Biochemist: The target is a peptidyl-prolyl cis-trans isomerase from Sphingomonadales, possibly just one domain, with this sequence: MTEITRVPLQPIAKGALGKLWLGVAAAALAAGGLAWATLPKGVDVDVIKAGTGPSPTVADVVQINYKGMLENGKVFDQAERAVFPVEGVIPGFTQALEKMQKGGKYKVEIPAELAYGAQAQRNPQTGAVEIPANSDLVFEIELLDFKSRAEVEAQMRMMQQLQQQMQAQGGGAAKGGMPKGGMPPQPQ

The starting design is a 63-residue minibinder: DEYEFFLEKFKKFAKKLKGNYKSIILYNFVKRFARKLENGEPDDRFMRKAYAVMLWMYSQELQ

Co-folded model of the target and the binder:
Amino acid sequence: MTEITRVPLQPIAKGALGKLWLGVAAAALAAGGLAWATLPKGVDVDVIKAGTGPSPTVADVVQINYKGMLENGKVFDQAERAVFPVEGVIPGFTQALEKMQKGGKYKVEIPAELAYGAQAQRNPQTGAVEIPANSDLVFEIELLDFKSRAEVEAQMRMMQQLQQQMQAQGGGAAKGGMPKGGMPPQPQ
Amino acid sequence: DEYEFFLEKFKKFAKKLKGNYKSIILYNFVKRFARKLENGEPDDRFMRKAYAVMLWMYSQELQ
Repeated sequence: MTEITRVPLQPIAKGALGKLWLGVAAAALAAGGLAWATLPKGVDVDVIKAGTGPSPTVADVVQINYKGMLENGKVFDQAERAVFPVEGVIPGFTQALEKMQKGGKYKVEIPAELAYGAQAQRNPQTGAVEIPANSDLVFEIELLDFKSRAEVEAQMRMMQQLQQQMQAQGGGAAKGGMPKGGMPPQPQ
Repeated sequence: DEYEFFLEKFKKFAKKLKGNYKSIILYNFVKRFARKLENGEPDDRFMRKAYAVMLWMYSQELQ
């Protein structure tokens, strides 16, 4: 009725268990050693203006002012109030952002292997090379704000509810052209 | 289908960014996302981050 006594009663010899653990340890060290040897060089992040509070994580979206330059000082990119995910642009960007605090301003040096590597980046309208192959990049970044994906979605849902409530109070059902209710603002 | 609806909204957003190109970094991010969608192999983490980016950028235009 009960198969309760089918217990692994320590059938493995002590030496066999030790060898198994040694194999696991060796595999972990080999994997760890390979990961270390293959890790990209780190980014260089100099603080221009100190920020405060926690730093962004890979789960976050940031809002930044930035200027991107080649080593010769040529500006290839610049924007204000730009929004990017912390992870998913280039590895050096992720590493730099994770070291920043809200309100801070930083000078960042990103080696090519943490940027675009051997792939030149071209202006999509002109075809001109904006970032040559194997370029180390210099950024000036001001971290304005950051939020998790969940926080962004919650904020937008709250704003949508307020819009719907104000439209309904203003006679929304009687007016044509009203937005369909319940839907958050969508990228246009 | 939610996936198809999101894809169409993303394509409109990508056209707006291309028509007002000012950032190679943002353009490359959007292009990478569009390629993942076209290949039918969306990374759910990547898609959710891209969606959050689009929501935040949209909220900036409302202000």

Where does it sit?

Structural biologist: Its second helix lies against target F76, D77 and F84, and its third runs across strand residues V61 and V83 toward a target helix bearing R149, V152 and M156. Every structure and every effect on binding here comes from a prediction, not a measurement.

Biochemist: I'll call the best design so far the parent sequence. True or false: with K49N, the first candidate is predicted to bind less well than its parent.

Structural biologist: False; it is predicted to bind better. In the third helix, K49 forms a salt bridge with target E87 and a hydrogen bond to the V58 backbone. Asparagine gives those up, stays against P85 and hydrogen-bonds to target R149. A neutral side chain may make a better neighbour for that arginine. K49N is carried forward.

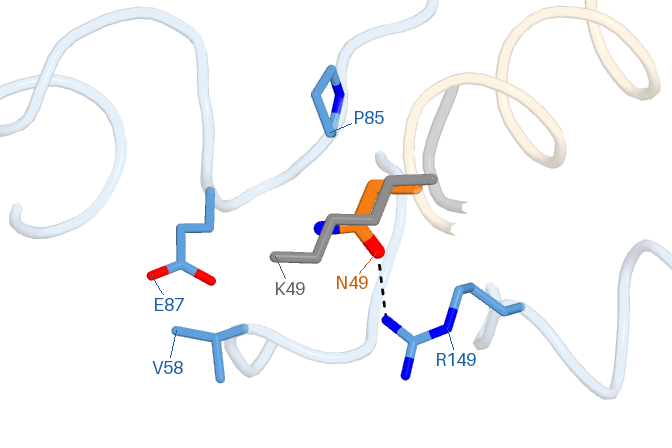
K49N beside target V58, P85, E87 and R149, with the old side chain gray, the new one orange and target residues blue. Throughout, dashed lines are the polar contacts of just the one model drawn; the text follows the consensus of the predictions, so the two can differ.

Biochemist: After S23H, does the modelled binder bind more or less avidly?

Structural biologist: Apparently neither. In the loop before the second helix, S23 hydrogen-bonds to target Y66 and D77. Histidine rests against A79 instead, and the binder repositions, so the serine's bonds seem replaceable. The parent sequence stays.

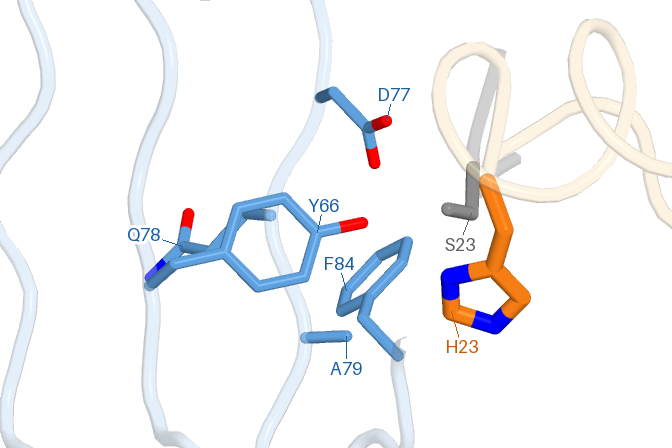
S23H with target Y66, D77 and A79.

Biochemist: Up, down or flat: predicted binding after Y51L?

Structural biologist: Down. From the third helix, Y51 reaches Q186 and P187 at the target's tail, whereas leucine only grazes E153. Binder L55 also loses target V152. A broad ring probably suits the proline-rich tail better, and tyrosine stays.

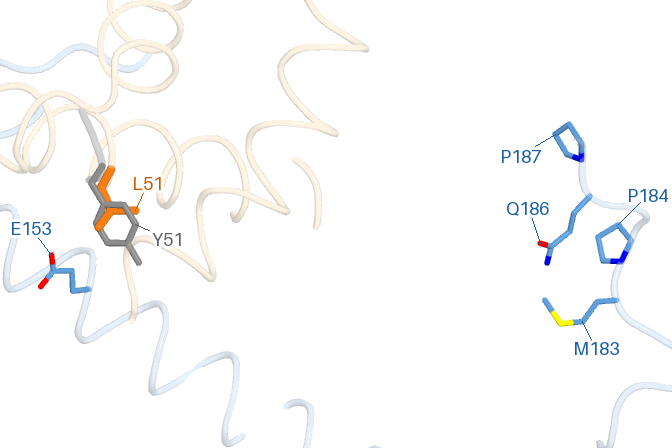
Y51L with target E153, Q186 and P187.

Biochemist: What happens to computed affinity with F6T?

Structural biologist: It holds steady. F6, in the first helix, touches target P184, while threonine finds no lasting partner. That contact appears dispensable, but the edit brings no advantage and isn't kept.

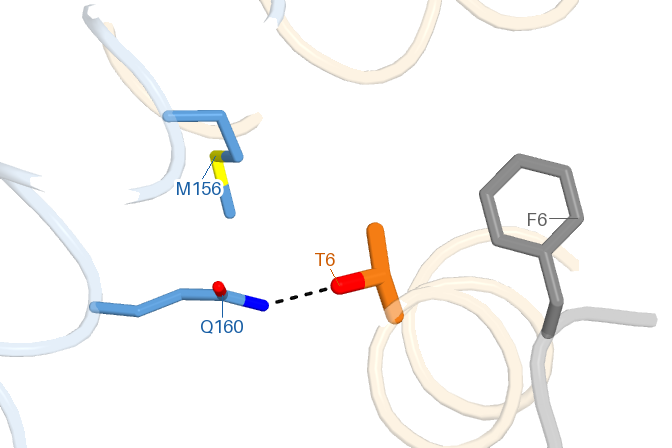
F6T near target M156 and Q160, with the old binder laid onto the new pose.

Biochemist: Could W56E give the binder a tighter hold?

Structural biologist: No, the predicted hold is looser. W56, in the third helix, nestles among target V61, V62, Q63, V83, D145, F146, K147 and V152. Glutamate keeps none of these contacts, the binder moves, and its A52 parts from target R149. A small charged group presumably cannot replace a large ring in this partly greasy hollow. Tryptophan stays.

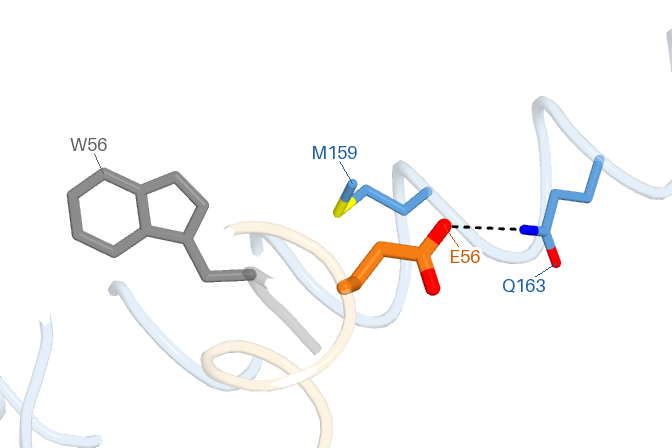
W56E near target M159 and Q163, with the old binder laid onto the new pose.

Biochemist: What does S23E do to binding?

Structural biologist: It weakens predicted binding, and the candidate has no reliable placement on the target. Serine's partners are target Y66 and D77. Since histidine is tolerated here, losing the hydroxyl is an unlikely explanation; a negative charge beside D77 is more plausible. The edit is dropped.

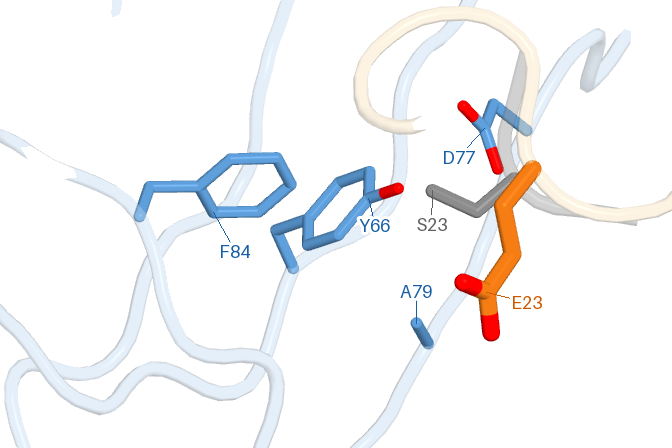
S23E with target Y66, D77, A79 and F84.

Biochemist: True or false: with Y27F, R32W, D43N and V53Y together, predicted binding falls below the parent's.

Structural biologist: True, and the binding arrangement becomes uncertain. In the parent, second-helix Y27 touches target P124, R32 brushes G88, and loop residue D43 has no regular partner. Binder V53 fits among target V61, V83, F84 and P85, where tyrosine might be too bulky, but no single edit can be blamed. None is kept.

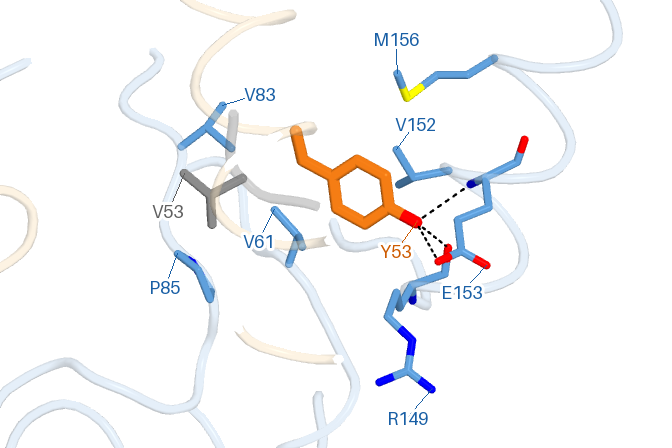
V53Y with target V61, V83 and P85.

Biochemist: After E2V, F5I, S23H and Y51V, is binding expected to be more or less avid?

Structural biologist: Less avid, it seems, with no trustworthy docking. In the parent, E2 touches target P185, F5 has no consistent contact, S23 bonds to Y66 and D77, and Y51 meets Q186 and P187. Losing the ring at binder position 51 echoes Y51L, and S23H alone is neutral, but these effects can't be separated. The parent stands.

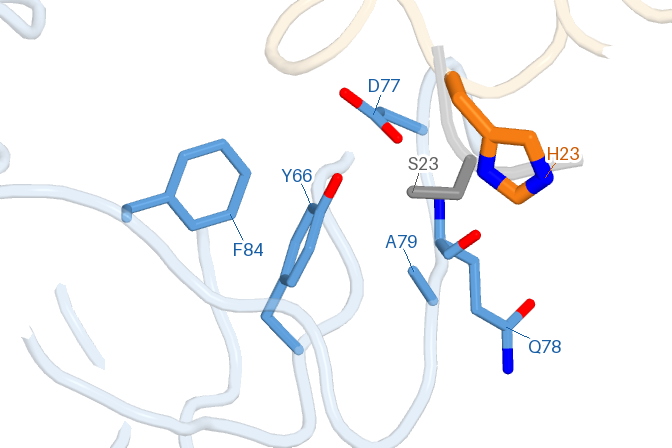
S23H with target Y66, D77, Q78 and A79.

Biochemist: Up, down or flat for S59M?

Structural biologist: Up, in the prediction. Late in the third helix, S59 touches only target M159. Methionine spreads across Q155, M156 and M159, and binder Q60 regains a hydrogen bond to target Q63. A long, flexible, nonpolar side chain likely suits this methionine-rich face. S59M joins the parent sequence.

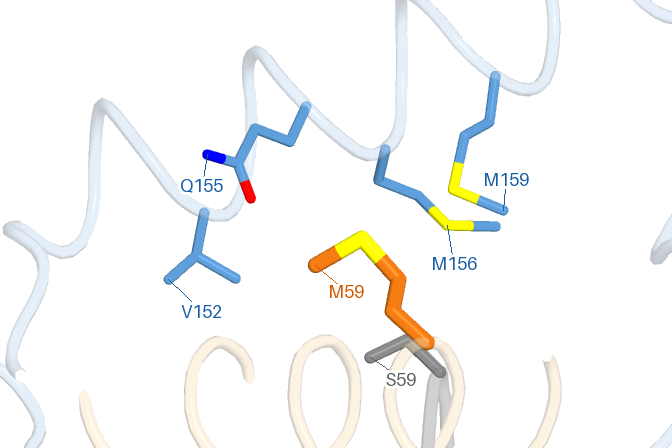
S59M with target Q155, M156 and M159.

Biochemist: What happens to affinity when Y58F is introduced next door?

Structural biologist: Predicted affinity falls. Y58 contacts target M156 and P179; phenylalanine retains only M156, and the binder settles differently. The hydroxyl may help seat the ring against the target's tail, although no hydrogen bond from it is evident. Tyrosine remains.

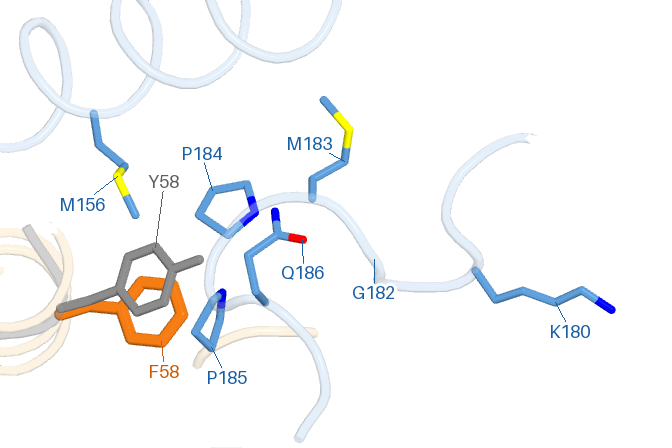
Y58F with target M156 and tail residues including M183 and P184.

Biochemist: Could L26F tighten the hold?

Structural biologist: Yes, the modelled hold is tighter. Both side chains lie against target F84 from the second helix, and binder Q60 actually loses its bond to Q63. With no new partner to explain the gain, a better fit between aromatic rings is only an inference. L26F is kept.

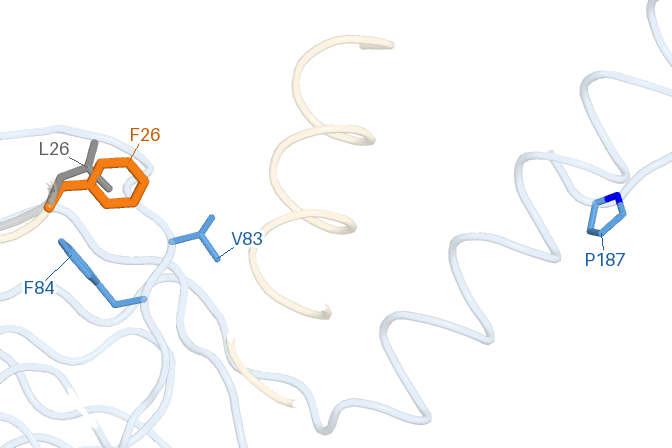
L26F with target V83, F84 and P187.

Biochemist: What do Y21F, F29H, R48I and Q60A together do to binding?

Structural biologist: They weaken predicted binding greatly, leaving no dependable complex. In the parent, loop residue Y21 lies along target N123, P124 and Q125, F29 covers P85, R48 sits by R149, and Q60 bonds to the R81 backbone. A more polar ring against P85 or the loss of that bond could hurt, but neither is isolated. All are discarded.

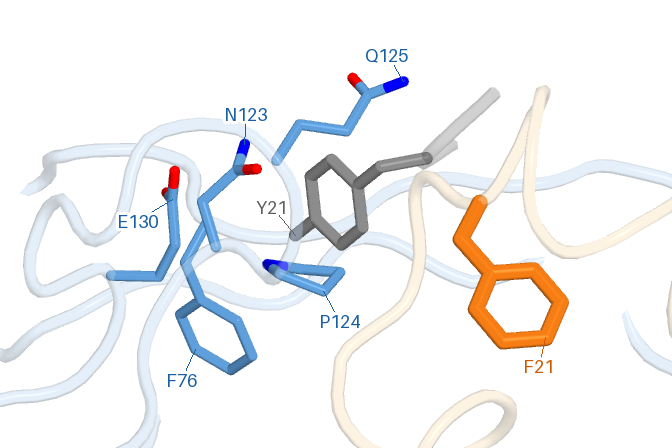
Y21F with target N123, P124 and Q125, the variant laid onto the earlier design's pose.

Biochemist: True or false: with I24L, the binder is expected to bind less well than the parent.

Structural biologist: False; predicted binding is about the same. At the start of the second helix, leucine trades isoleucine's packing against target F76 and D77 for E130 and I131, while the backbone hydrogen bond to D77 survives. The exchange looks even, and isoleucine stays.

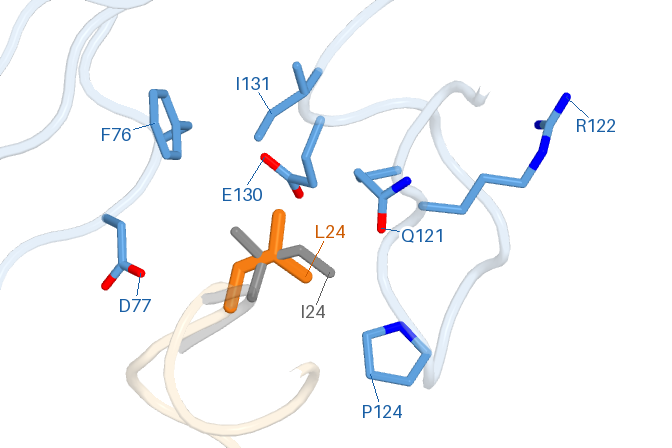
I24L with target F76, D77, E130 and I131.

Biochemist: More or less avid after F46E?

Structural biologist: More avid, the prediction suggests. F46, in the third helix, touches target G88, yet glutamate has no stable partner. Elsewhere, binder K18, N28 and N49 gain contacts with target P124, Y116 and P85 respectively, while V53 loses V61. The contacts offer no clear explanation. F46E is carried forward.

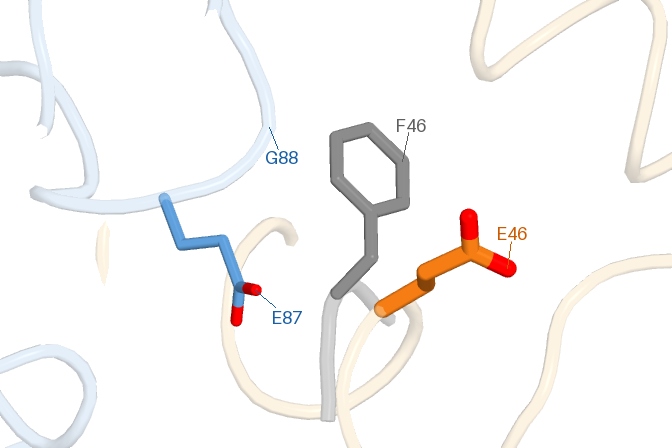
F46E with target E87 and G88.

Biochemist: Up, down or flat with Y21G, S23H, F29W and R48E?

Structural biologist: Up, by a large predicted margin. Binder R48 faces a like charge in target R149, despite bridging to E153; E48 forms a salt bridge with R149 itself. W29 extends from target P85 to V89. G21 gives up the target's N123 to Q125 stretch and just skims Q78, while H23 bonds to D77 through its backbone.

The binder's loop also finds new partners: L17 meets target R81 and A82, and K18 pairs backbone to backbone with E80. Charge matching, a larger ring and glycine's flexibility could all contribute, but the credit belongs to the set, which enters the parent sequence whole.

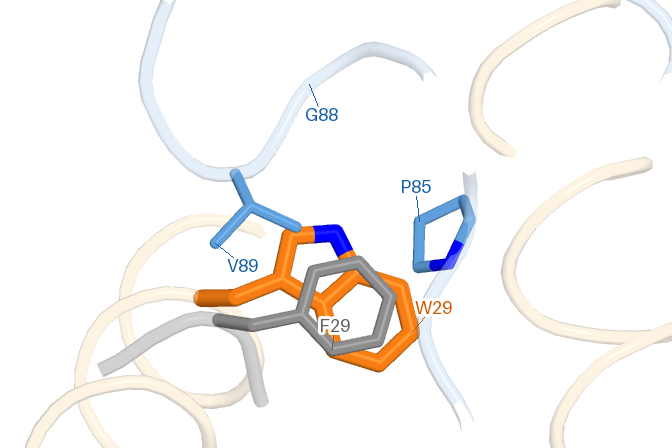
F29W with target P85, G88 and V89.

Biochemist: What happens to affinity if I24L is introduced into this parent?

Structural biologist: It falls in the prediction. Here I24 already reaches target F76, E130 and I131. Leucine loses F76 and leans on D77, while binder L17 and K18 lose their new contacts with target E80 to A82. An edit that was neutral before may now disturb the rearranged loop. Isoleucine is retained.

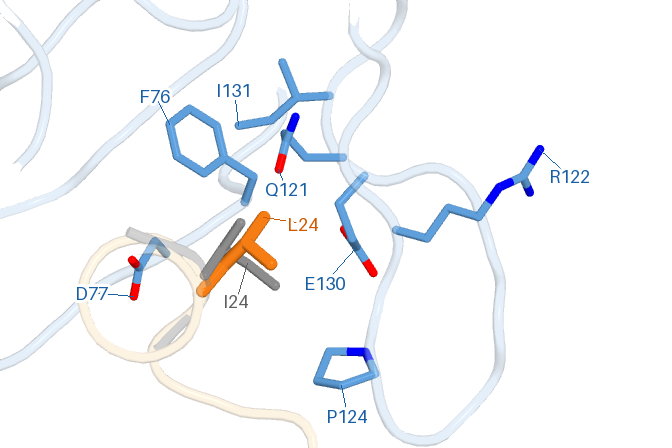
I24L with target F76, D77, E130 and I131.

Biochemist: Could P42A give a tighter hold?

Structural biologist: No, the predicted hold stays similar. Neither residue engages the target from this loop before the third helix, and binder Y51 losing target P184 has little apparent effect. The parent is unchanged.

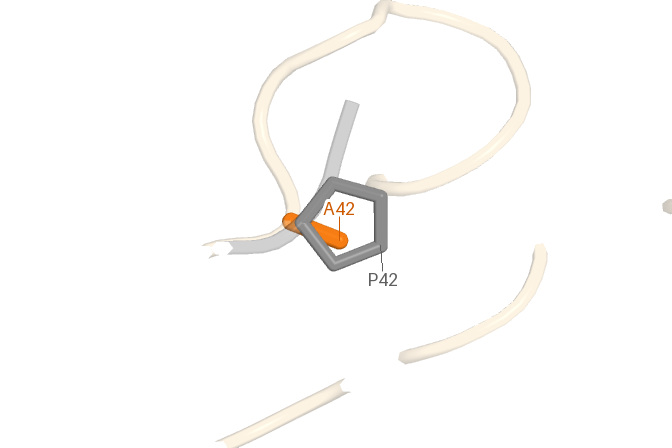
P42A, with no target residue close enough to be drawn.

Biochemist: What does Q60M do to binding?

Structural biologist: It weakens computed binding. Near the end of the third helix, Q60 hydrogen-bonds to target Q63 and the R81 backbone. Methionine still lies against R81 but cannot replace those bonds, which probably explains the loss. Glutamine stays.

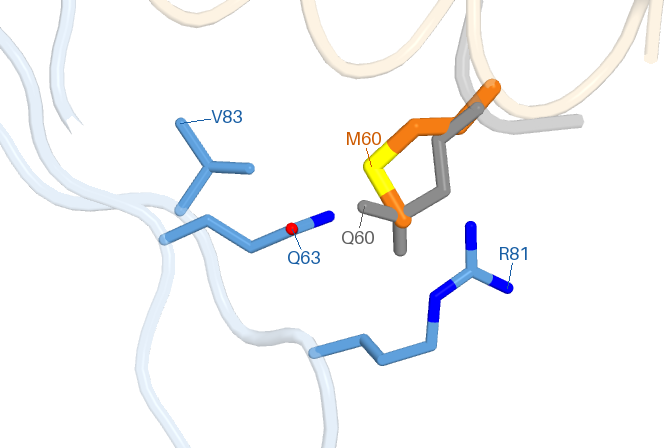
Q60M with target Q63, R81 and V83.

Biochemist: Which design comes out best overall?

Structural biologist: The one carrying Y21G, S23H, L26F, F29W, F46E, R48E, K49N and S59M. It is predicted to bind far better than the start, with a confidently modelled interface. Its sequence is: DEYEFFLEKFKKFAKKLKGNGKHIIFYNWVKRFARKLENGEPDDREMENAYAVMLWMYMQELQ

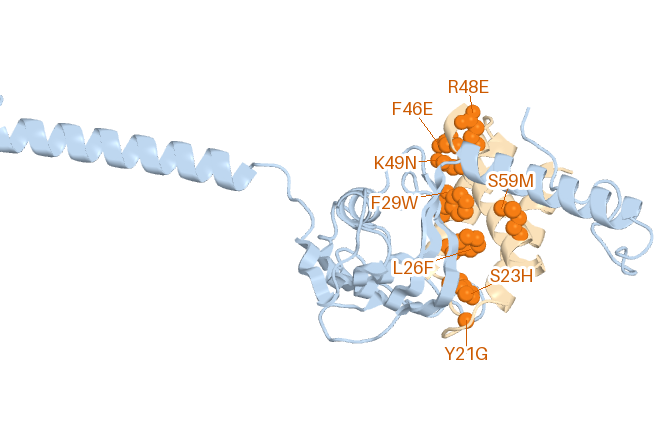
The whole final complex, with the target pale blue, the binder pale orange and side chains that differ from the start as orange spheres.

Biochemist: So what does this target want from a binder?

Structural biologist: The predictions favor nonpolar packing from two helices. On the binder's second helix, I24 and I25 cover target F76 and bond through their backbones to D77, F26 meets F84, and W29 spans P85 and V89. On the third, W56 fills the hollow by target V61 and V83, with compact V53 alongside. Methionine suits binder position 59, and tyrosines at 51 and 58 face the target's tail, though those tail contacts vary between models.

Around that core, they favor asparagine at binder position 49 near target R149, and glutamine at 60 for hydrogen bonding. Glutamate at 46 helps for unclear reasons, while G21, H23, W29 and E48 are supported only as a group. They disfavor an acid at binder position 23 or 56, trimming either tyrosine, methionine at 60, and leucine at 24 once the preceding loop lies along target E80 to A82.